# Refining an antibody against a Mycoplasma DUF951 protein

The surface this antibody covers is made mostly of loops: a stretch rich in lysine and proline, a neighboring threonine-bearing loop, and parts of the strands beside them. It belongs to a DUF951 domain-containing protein from Mycoplasma, and the sequence used here may be just one domain of that protein.

Target: MISPQDYQLGTIITLKKPHPSKTIEWEVVRLGLDIKLKSTTVENTYIIMERPSFHKRVKLIIKK

Starting antibody Fv: VH: EVKLVESGGGLVAPGGSLKLSCAASGFTFSKFYLSWVRQTPEKRLEWVAYILGYGSKTYYPDTVKGRFTISRDNAKNTLYLQMSSLKSEDTAIYYCIRFSVTNDYWGQGTTLTVSS VL: DVLMTQTPLSLPVSLGDQASISCRSSQTLLDDWGENSLEWYLQKPGQSPKLLIYRASNRASGVPDRFSGSGSGTDFTLKISRVEAEDLGVYYCFQFLNYIWTFGGGTKLEIK

Predicted structure:
């Protein structure tokens, strides 16, 4: 399970389960009470989830 | 216009090696994960590999793991598939694909034949 | 691995007929997002496969409304309300649950 220190705005992640858009890589675009993720491949596609849910669902932190 | 053009197919003896290429244009190459799918002579479709856009993480089914290596050169907008220890069951048309939610982009394919 | 079984293997039709193709998976394709990780492709003769239906029931860009997908979980159906000559070819279902991708064996739609 990841911790808040493992990510920041611009961090790219993958999720444990695939998204129905077939997006694999997500960019962190908002850090608040909720985390907003933007698909790197599909326009206008976002996920918003609470931080505890985000920490449970992340599979990998992808680096440059 | 999104274009994917495969090349490098040919006739190879069993146990041989071959490298396929896919030249891409019309999109920001480095953002997209990219895939190879093959179609056997029996018309079955089989996923072969994909490689992530932002990372170098790669994924393979057990049938090719250890024998095939997918890679990309973002400076050249080119996807590769290095194949080794080729078997007759690897005979297929190999497609380069950029999957999308509402419209996928497939190349025209390049043919590998593994035969004595 | 998720096994995908298509029936029938061959579907002879007359132009204007309704056609129905079945796809069954060995495990549920309903994901954590409440959507099915199931697509349909058509490969016309001499062409690469083209996406027809995504998320079990949504038509891809440019696909006529005579194509419809339905089903959830393990049982899925593709219907063509009035078959046209341009619809002939091989239809494949495809799943991407758990990032391991498999296709169904294909259904050839052909003129009787």
């Amino acid at each position: 399970m990841i911790s808040p220190q493992d990510y920041q705005l611009g961090t790219i992640i993958t999720l444990k389960k695939p998204h129905p858009s077939k997006t694999i890589e997500w960019e962190v675009v908002r850090l608040g009470l909720d985390i907003k993720l933007k698909s790197t491949t599909v326009e206008n596609t976002y996920i918003i989830m609470e931080r505890p849910s985000f920490h449970k669902r992340v599979k990998l932190i992808i680096k440059k | 216009e999104v274009k994917l053009v495969e090349s490098g197919g040919g006739l190879v003896a069993p146990g041989g090696s071959l490298k396929l290429s896919c030249a891409a244009s019309g999109f920001t190459f480095s953002k997209f994960y990219l895939s190879w799918v093959r179609q056997t002579p029996e018309k079955r479709l089989e996923w072969v590999a994909y490689i992530l856009g932002y990372g170098s993480k790669t994924y393979y089914p057990d049938t090719v793991k250890g024998r095939f290596t997918i890679s990309r050169d973002n400076a050249k907008n080119t996807l590769y598939l290095q194949m080794s220890s080729l078997k007759s069951e690897d005979t297929a048309i190999y497609y380069c694909i950029r999957f999308s939610v509402t419209n996928d982009y497939w190349g025209q394919g390049t043919t590998l034949t593994v035969s004595s | 691995d998720v096994l995908m079984t298509q029936t029938p293997l061959s579907l002879p039709v007359s132009l204007g007929d309704q056609a129905s193709i079945s796809c069954r998976s060995s495990q549920t394709l309903l994901d954590d997002w409440g959507e099915n990780s199931l697509e349909w492709y058509l490969q016309k003769p001499g062409q690469s496969p083209k996406l027809l239906i995504y998320r079990a029931s949504n038509r891809a860009s440019g696909v006529p409304d005579r194509f419809s997908g339905s089903g959830s979980g393990t049982d899925f159906t593709l219907k063509i309300s009035r078959v046209e000559a341009e619809d002939l070819g091989v239809y494949y279902c495809f799943q991407f649950l758990n990032y391991i991708w498999t296709f169904g064996g294909g259904t050839k739609l052909e003129i009787k």

Residues are numbered sequentially along each chain, not by an antibody numbering scheme. Every structure and outcome here comes from computational prediction, and no affinity has been measured. Each variant is built from and compared with the template, meaning the best design up to that point.

## 1. Heavy-chain Y33F

Heavy-chain Y33F, in CDR-H1, is predicted to be harmful. The tyrosine hydrogen-bonds to the backbone of target K22 and rests against target I24 and T41. Phenylalanine keeps the ring but lacks the hydroxyl, which suggests that the hydrogen bond matters. The variant cannot be placed reliably on the target, so its contacts are unknown. The template keeps tyrosine.

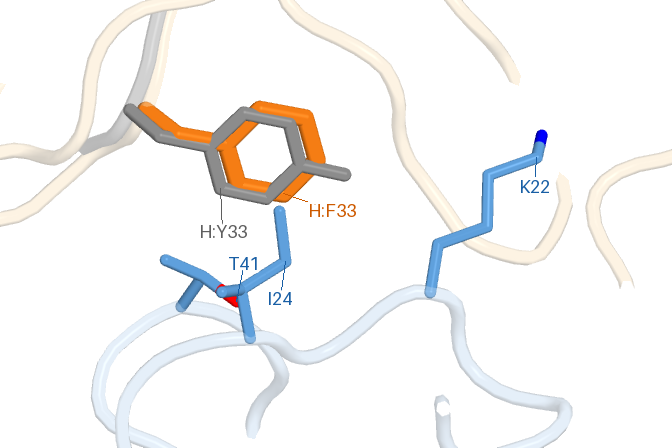
Heavy-chain Y33F, with the old side chain in gray, the new one in orange, and target K22, I24 and T41 in blue. Here and below, any dashes link polar atoms that lie close in one sampled model; only those that persist from model to model count as bonds in the text.

## 2. Heavy-chain Y33H

Histidine at the same position, heavy-chain Y33H, is expected to hurt badly. Again there is no trustworthy model of the new contacts. Histidine can form hydrogen bonds, but its shorter side chain probably cannot reach the backbone of target K22, and it offers target I24 less nonpolar surface. Neither a ring alone nor a smaller polar ring appears to replace tyrosine, which stays.

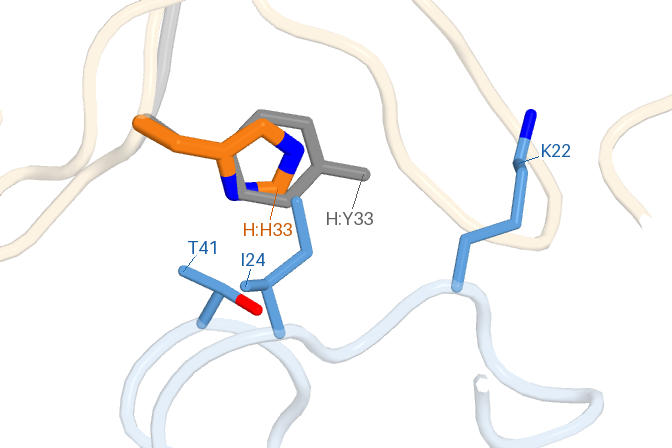
Heavy-chain Y33H beside target K22, I24 and T41.

## 3. Heavy-chain Y54N

In CDR-H2, heavy-chain Y54N is predicted to destabilize the complex. The tyrosine lies across target I12, E25 and T40, while its backbone hydrogen-bonds to E25. Asparagine merely grazes target I62, and the neighboring heavy-chain G55 also loses its backbone bond to target E25. The large ring may therefore both cover the surface and hold the loop in position. The mutation is dropped.

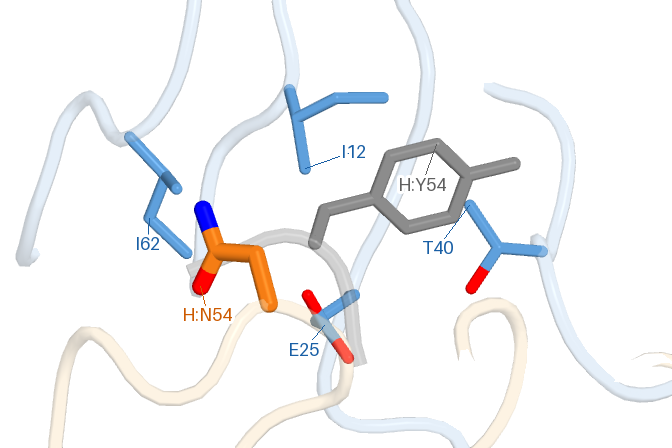
Heavy-chain Y54N with target I12, E25, T40 and I62.

## 4. Heavy-chain G53K

Heavy-chain G53K is predicted to be very harmful, leaving the template unchanged. This CDR-H2 glycine makes a backbone hydrogen bond to target E25. A lysine near a glutamate might look attractive, but the variant yields no dependable bound arrangement. One plausible reading is that a long side chain does not fit where the backbone comes so close to the target.

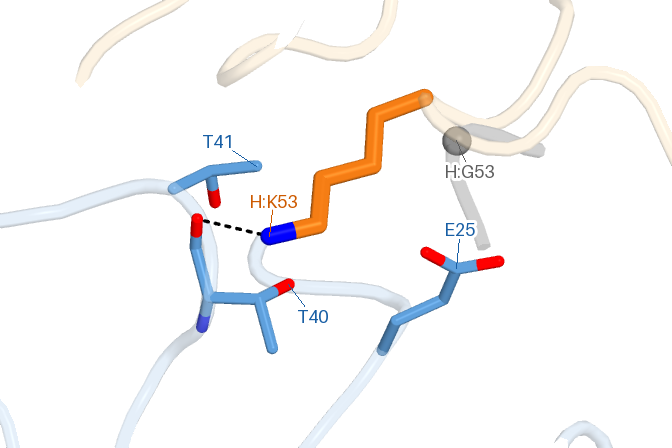
Heavy-chain G53K near target E25, T40 and T41.

## 5. Light-chain Y99H

Strong destabilization is predicted for light-chain Y99H, in CDR-L3. The tyrosine hydrogen-bonds to the backbone of target L15 and K17 and nestles against target K17, P18 and I24. Where histidine would sit is uncertain, but it likely lacks the length to reach those backbone groups while filling the same space. Tyrosine is retained.

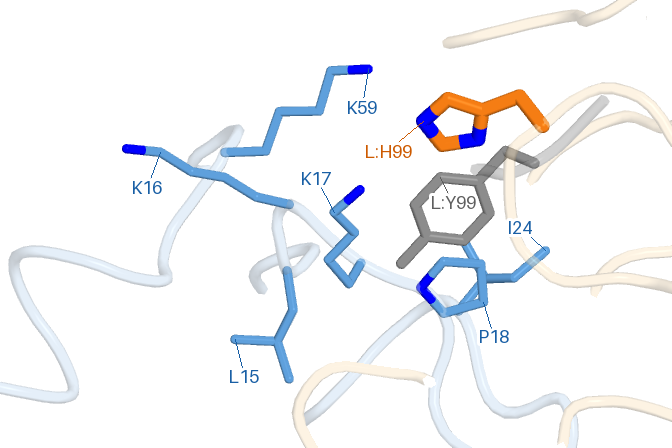
Light-chain Y99H with target L15, K16, K17, P18, I24 and K59.

## 6. Heavy-chain V101D

Heavy-chain V101D, in CDR-H3, is expected to help. Valine sits against target S21 and V42. Aspartate preserves those contacts and adds a hydrogen bond between its own backbone and that of target S21. Because the bond does not use the carboxylate, the benefit may come from a shift in loop shape, although a negative charge could also suit this lysine-rich surface. This variant becomes the template.

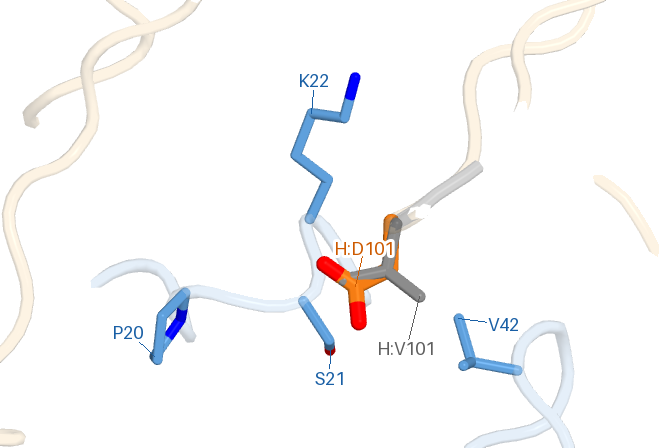
Heavy-chain V101D alongside target P20, S21, K22 and V42.

## 7. Light-chain Y99R

Light-chain Y99R is predicted to be severely harmful. Tyrosine's hydrogen bonds to the backbone of target L15 and K17 disappear, along with its ring contacts. Arginine instead lies against target K59, bringing like charges together. New contacts form between light-chain D31 and target P20 and between light-chain W101 and target I24, but they do not compensate. As with histidine, losing tyrosine's fit is the likely problem, perhaps worsened here by repulsion. The variant is discarded.

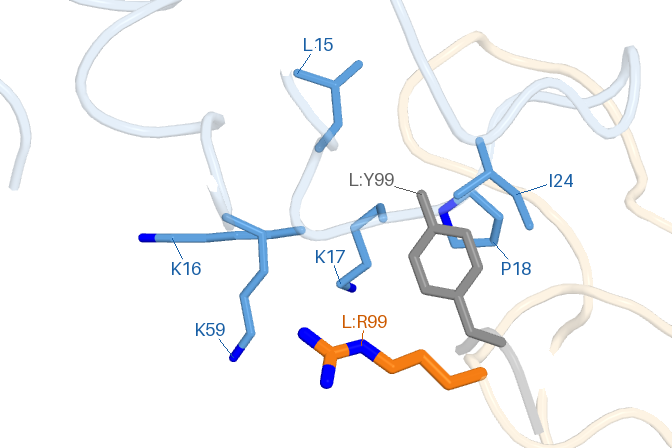
Light-chain Y99R with target L15, K16, K17, P18, I24 and K59.

## 8. Heavy-chain G53E

Heavy-chain G53E is expected to hurt a great deal and is not kept. It puts an acidic side chain where glycine's backbone bonds to target E25, and no reliable model of the complex emerges. Repulsion could contribute, but lysine also fares very poorly here. When opposite charges both fail, their shared bulk, or the loss of glycine's flexibility, is the simpler explanation.

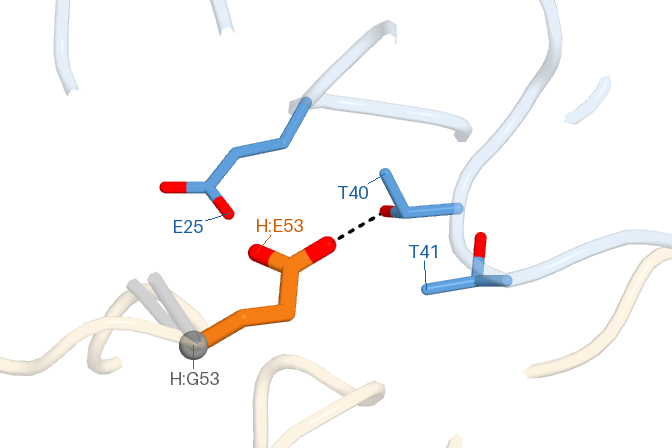
Heavy-chain G53E near target E25, T40 and T41.

## 9. Light-chain N98T

The CDR-L3 mutation light-chain N98T is predicted to stabilize the complex. The asparagine hydrogen-bonds to target K17 in the starting design, but in the current template it only brushes K17 and P18. Threonine has just a glancing contact with target P18.

The larger changes occur nearby: light-chain D32 gains a salt bridge with target K17, while light-chain Y99 loses its bond to that residue's backbone. The benefit may thus be indirect, arising from how the neighboring residues settle. The mutation is carried forward.

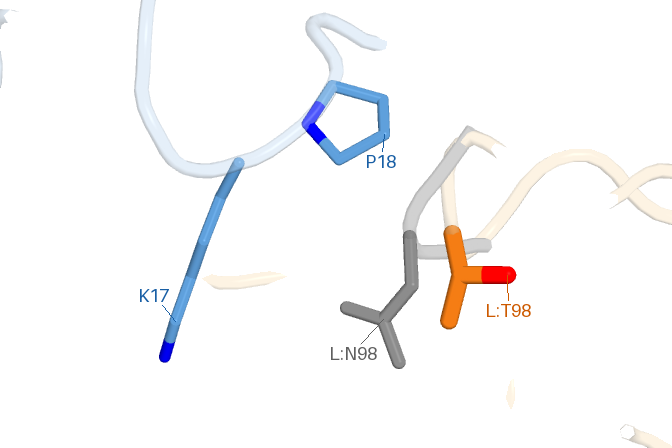
Light-chain N98T next to target K17 and P18.

## 10. Heavy-chain K31R

Heavy-chain K31R, in CDR-H1, is predicted to be harmless, with no clear gain. Lysine skims target E25, T40 and T41, whereas arginine hydrogen-bonds to the backbone of T40. Such a bond at the margin of an interface may be worth little, since it competes with water and restrains a flexible side chain. The template keeps lysine.

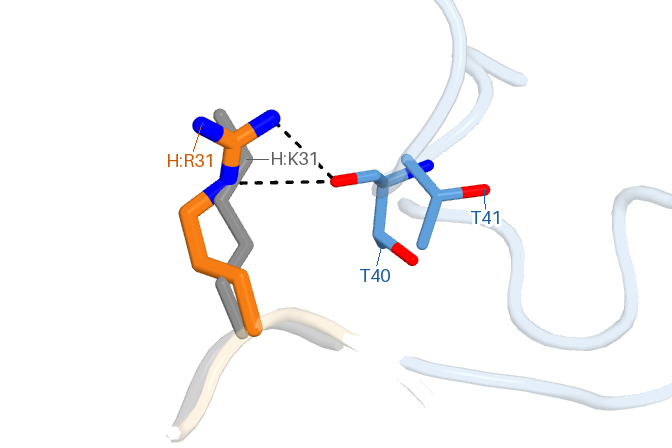
Heavy-chain K31R beside target T40 and T41.

## 11. Heavy-chain L52M

Heavy-chain L52M, in CDR-H2, is predicted to destabilize the complex substantially. Methionine retains leucine's contacts with target I24 and E25 and also reaches target T14, while heavy-chain Y33 gains contact with target K22. These contacts do not explain the result. Leucine's branched, less flexible shape may simply fit better, and it remains in the template.

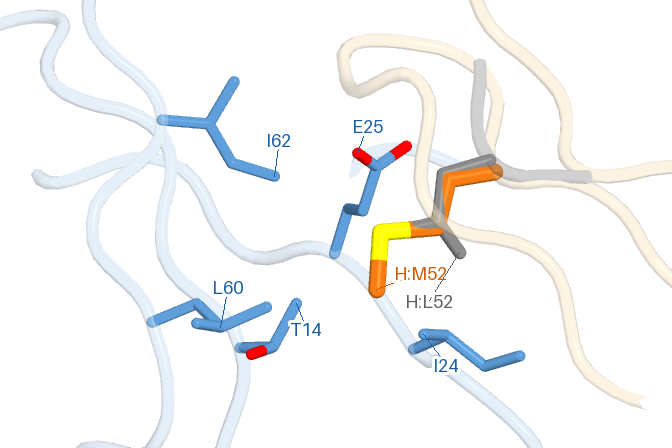
Heavy-chain L52M with target T14, I24, E25, L60 and I62.

## 12. Light-chain S37L

A helpful effect is predicted for light-chain S37L, in CDR-L1. Serine has no consistent contact with the target, while leucine reaches target P20, whose nonpolar ring is a natural partner for it. Elsewhere, light-chain Y99 recovers its hydrogen bond to the backbone of target K17, and light-chain W33 loses contact with target L15. Covering the proline plausibly contributes to the gain, and leucine joins the template.

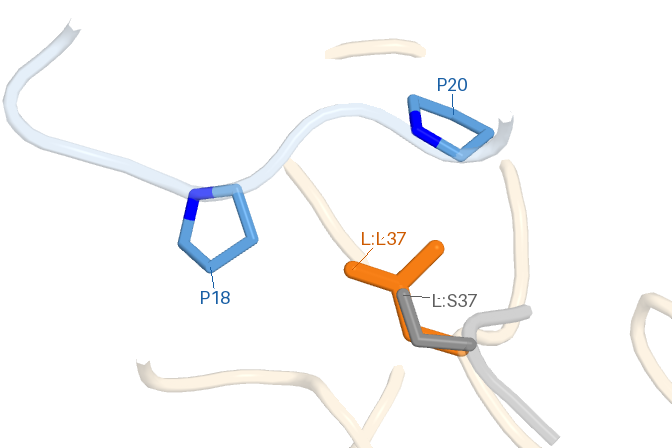
Light-chain S37L next to target P18 and P20.

## 13. Light-chain F96Y

Light-chain F96Y, in CDR-L3, is expected neither to help nor to hurt. Either ring lies against target P20 and K22, and tyrosine adds a hydrogen bond to the P20 backbone. That bond may only repay the cost of removing water from the hydroxyl. Phenylalanine stays.

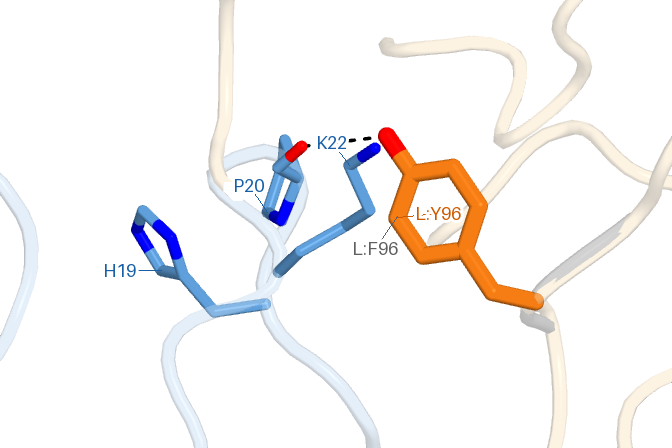
Light-chain F96Y with target H19, P20 and K22.

## 14. Heavy-chain G53A and S100N, light-chain L97V and I100L

Together, heavy-chain G53A and S100N and light-chain L97V and I100L are predicted to be helpful. The most visible change is at heavy-chain position 100 in CDR-H3. Serine's backbone bond to target K22 gives way to an asparagine that sits against target T41 and hydrogen-bonds to its side chain and backbone.

Heavy-chain A53 preserves the backbone bond to target E25, consistent with room for a small side chain there. In CDR-L3, light-chain V97 only grazes target P18, as leucine does, and light-chain position 100 has no lasting target contact before or after.

The surroundings of target K22 also shift: it gains contact with heavy-chain F99 and a hydrogen bond from the framework residue light-chain Y41, while fitting less closely against light-chain E39. Light-chain L37 extends to target P18, and heavy-chain L52 loses a contact with target I62. No single mutation can be credited, and all four enter the template.

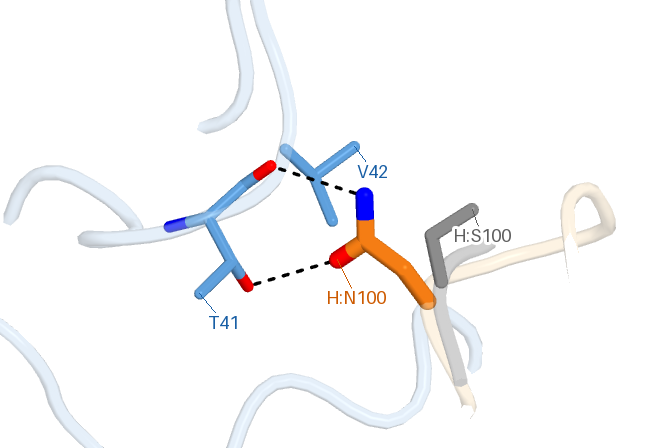
Heavy-chain S100N beside target T41 and V42.

## 15. Heavy-chain K57Y, F99A and D101P, light-chain D31S

The combination of heavy-chain K57Y, F99A and D101P with light-chain D31S is predicted to be harmless but no improvement. In CDR-H2, heavy-chain Y57 keeps lysine's contact with target L60 and adds I62. In CDR-H3, heavy-chain A99 scarcely reaches target K22, which phenylalanine lies against. Heavy-chain P101 still meets target S21 and V42 but loses the backbone bond to S21. Light-chain S31, like the aspartate it replaces, only brushes target P20.

Elsewhere, heavy-chain N100 loses its interactions with target T41, while light-chain W33 gains contact with target L15 and I47, and light-chain W101 with target I24. Added nonpolar contacts may offset the losses in CDR-H3, but the individual effects cannot be separated. None of these mutations is kept.

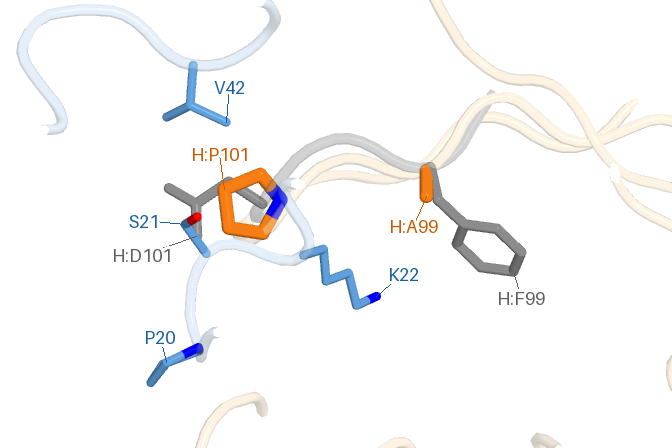
Heavy-chain D101P and F99A with target P20, S21, K22 and V42.

## The resulting design

Variant 14 is the best design overall, with a confidently modelled interface that is predicted to be far more favorable than the starting one. It carries heavy-chain G53A, S100N and V101D, and light-chain S37L, L97V, N98T and I100L.

Final antibody Fv: VH: EVKLVESGGGLVAPGGSLKLSCAASGFTFSKFYLSWVRQTPEKRLEWVAYILAYGSKTYYPDTVKGRFTISRDNAKNTLYLQMSSLKSEDTAIYYCIRFNDTNDYWGQGTTLTVSS VL: DVLMTQTPLSLPVSLGDQASISCRSSQTLLDDWGENLLEWYLQKPGQSPKLLIYRASNRASGVPDRFSGSGSGTDFTLKISRVEAEDLGVYYCFQFVTYLWTFGGGTKLEIK

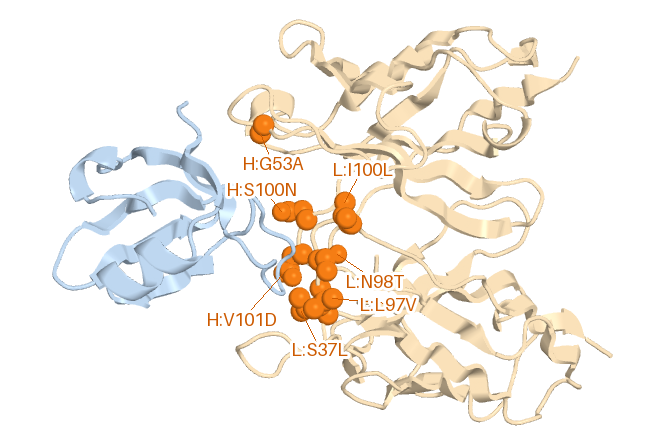
The whole final complex, with the target in pale blue, the binder in pale orange, and side chains that differ from the start as orange spheres.

## What this target wants from a binder

The predictions favor tyrosines at heavy-chain 33 and light-chain 99, where they combine ring contacts around target I24 with hydrogen bonds to the target backbone. Around target E25, they favor a closely fitted CDR-H2, with leucine at heavy-chain 52, glycine or alanine at 53, and tyrosine's large ring at 54.

In the final model, target P18 and P20 meet nonpolar surface, with leucine preferred to serine at light-chain 37 and either phenylalanine or tyrosine acceptable at light-chain 96. The target lysines have acidic partners: light-chain D32 for K17 and light-chain E39 for K22. Threonine is favored at light-chain 98, possibly through its neighbors, and aspartate is preferred to valine at heavy-chain 101, beside target S21. Heavy-chain N100 offers a polar match for target T41, although its support comes only from a combined variant.

The predictions argue against long charged side chains at heavy-chain 53, methionine at heavy-chain 52, arginine at light-chain 99 near target K59, and trimming the tyrosines at heavy-chain 33 and 54 or light-chain 99. Extra hydrogen bonds from heavy-chain 31 or light-chain 96 bring no clear predicted gain. The favored approach is to preserve the central tyrosines and adjust the residues around them.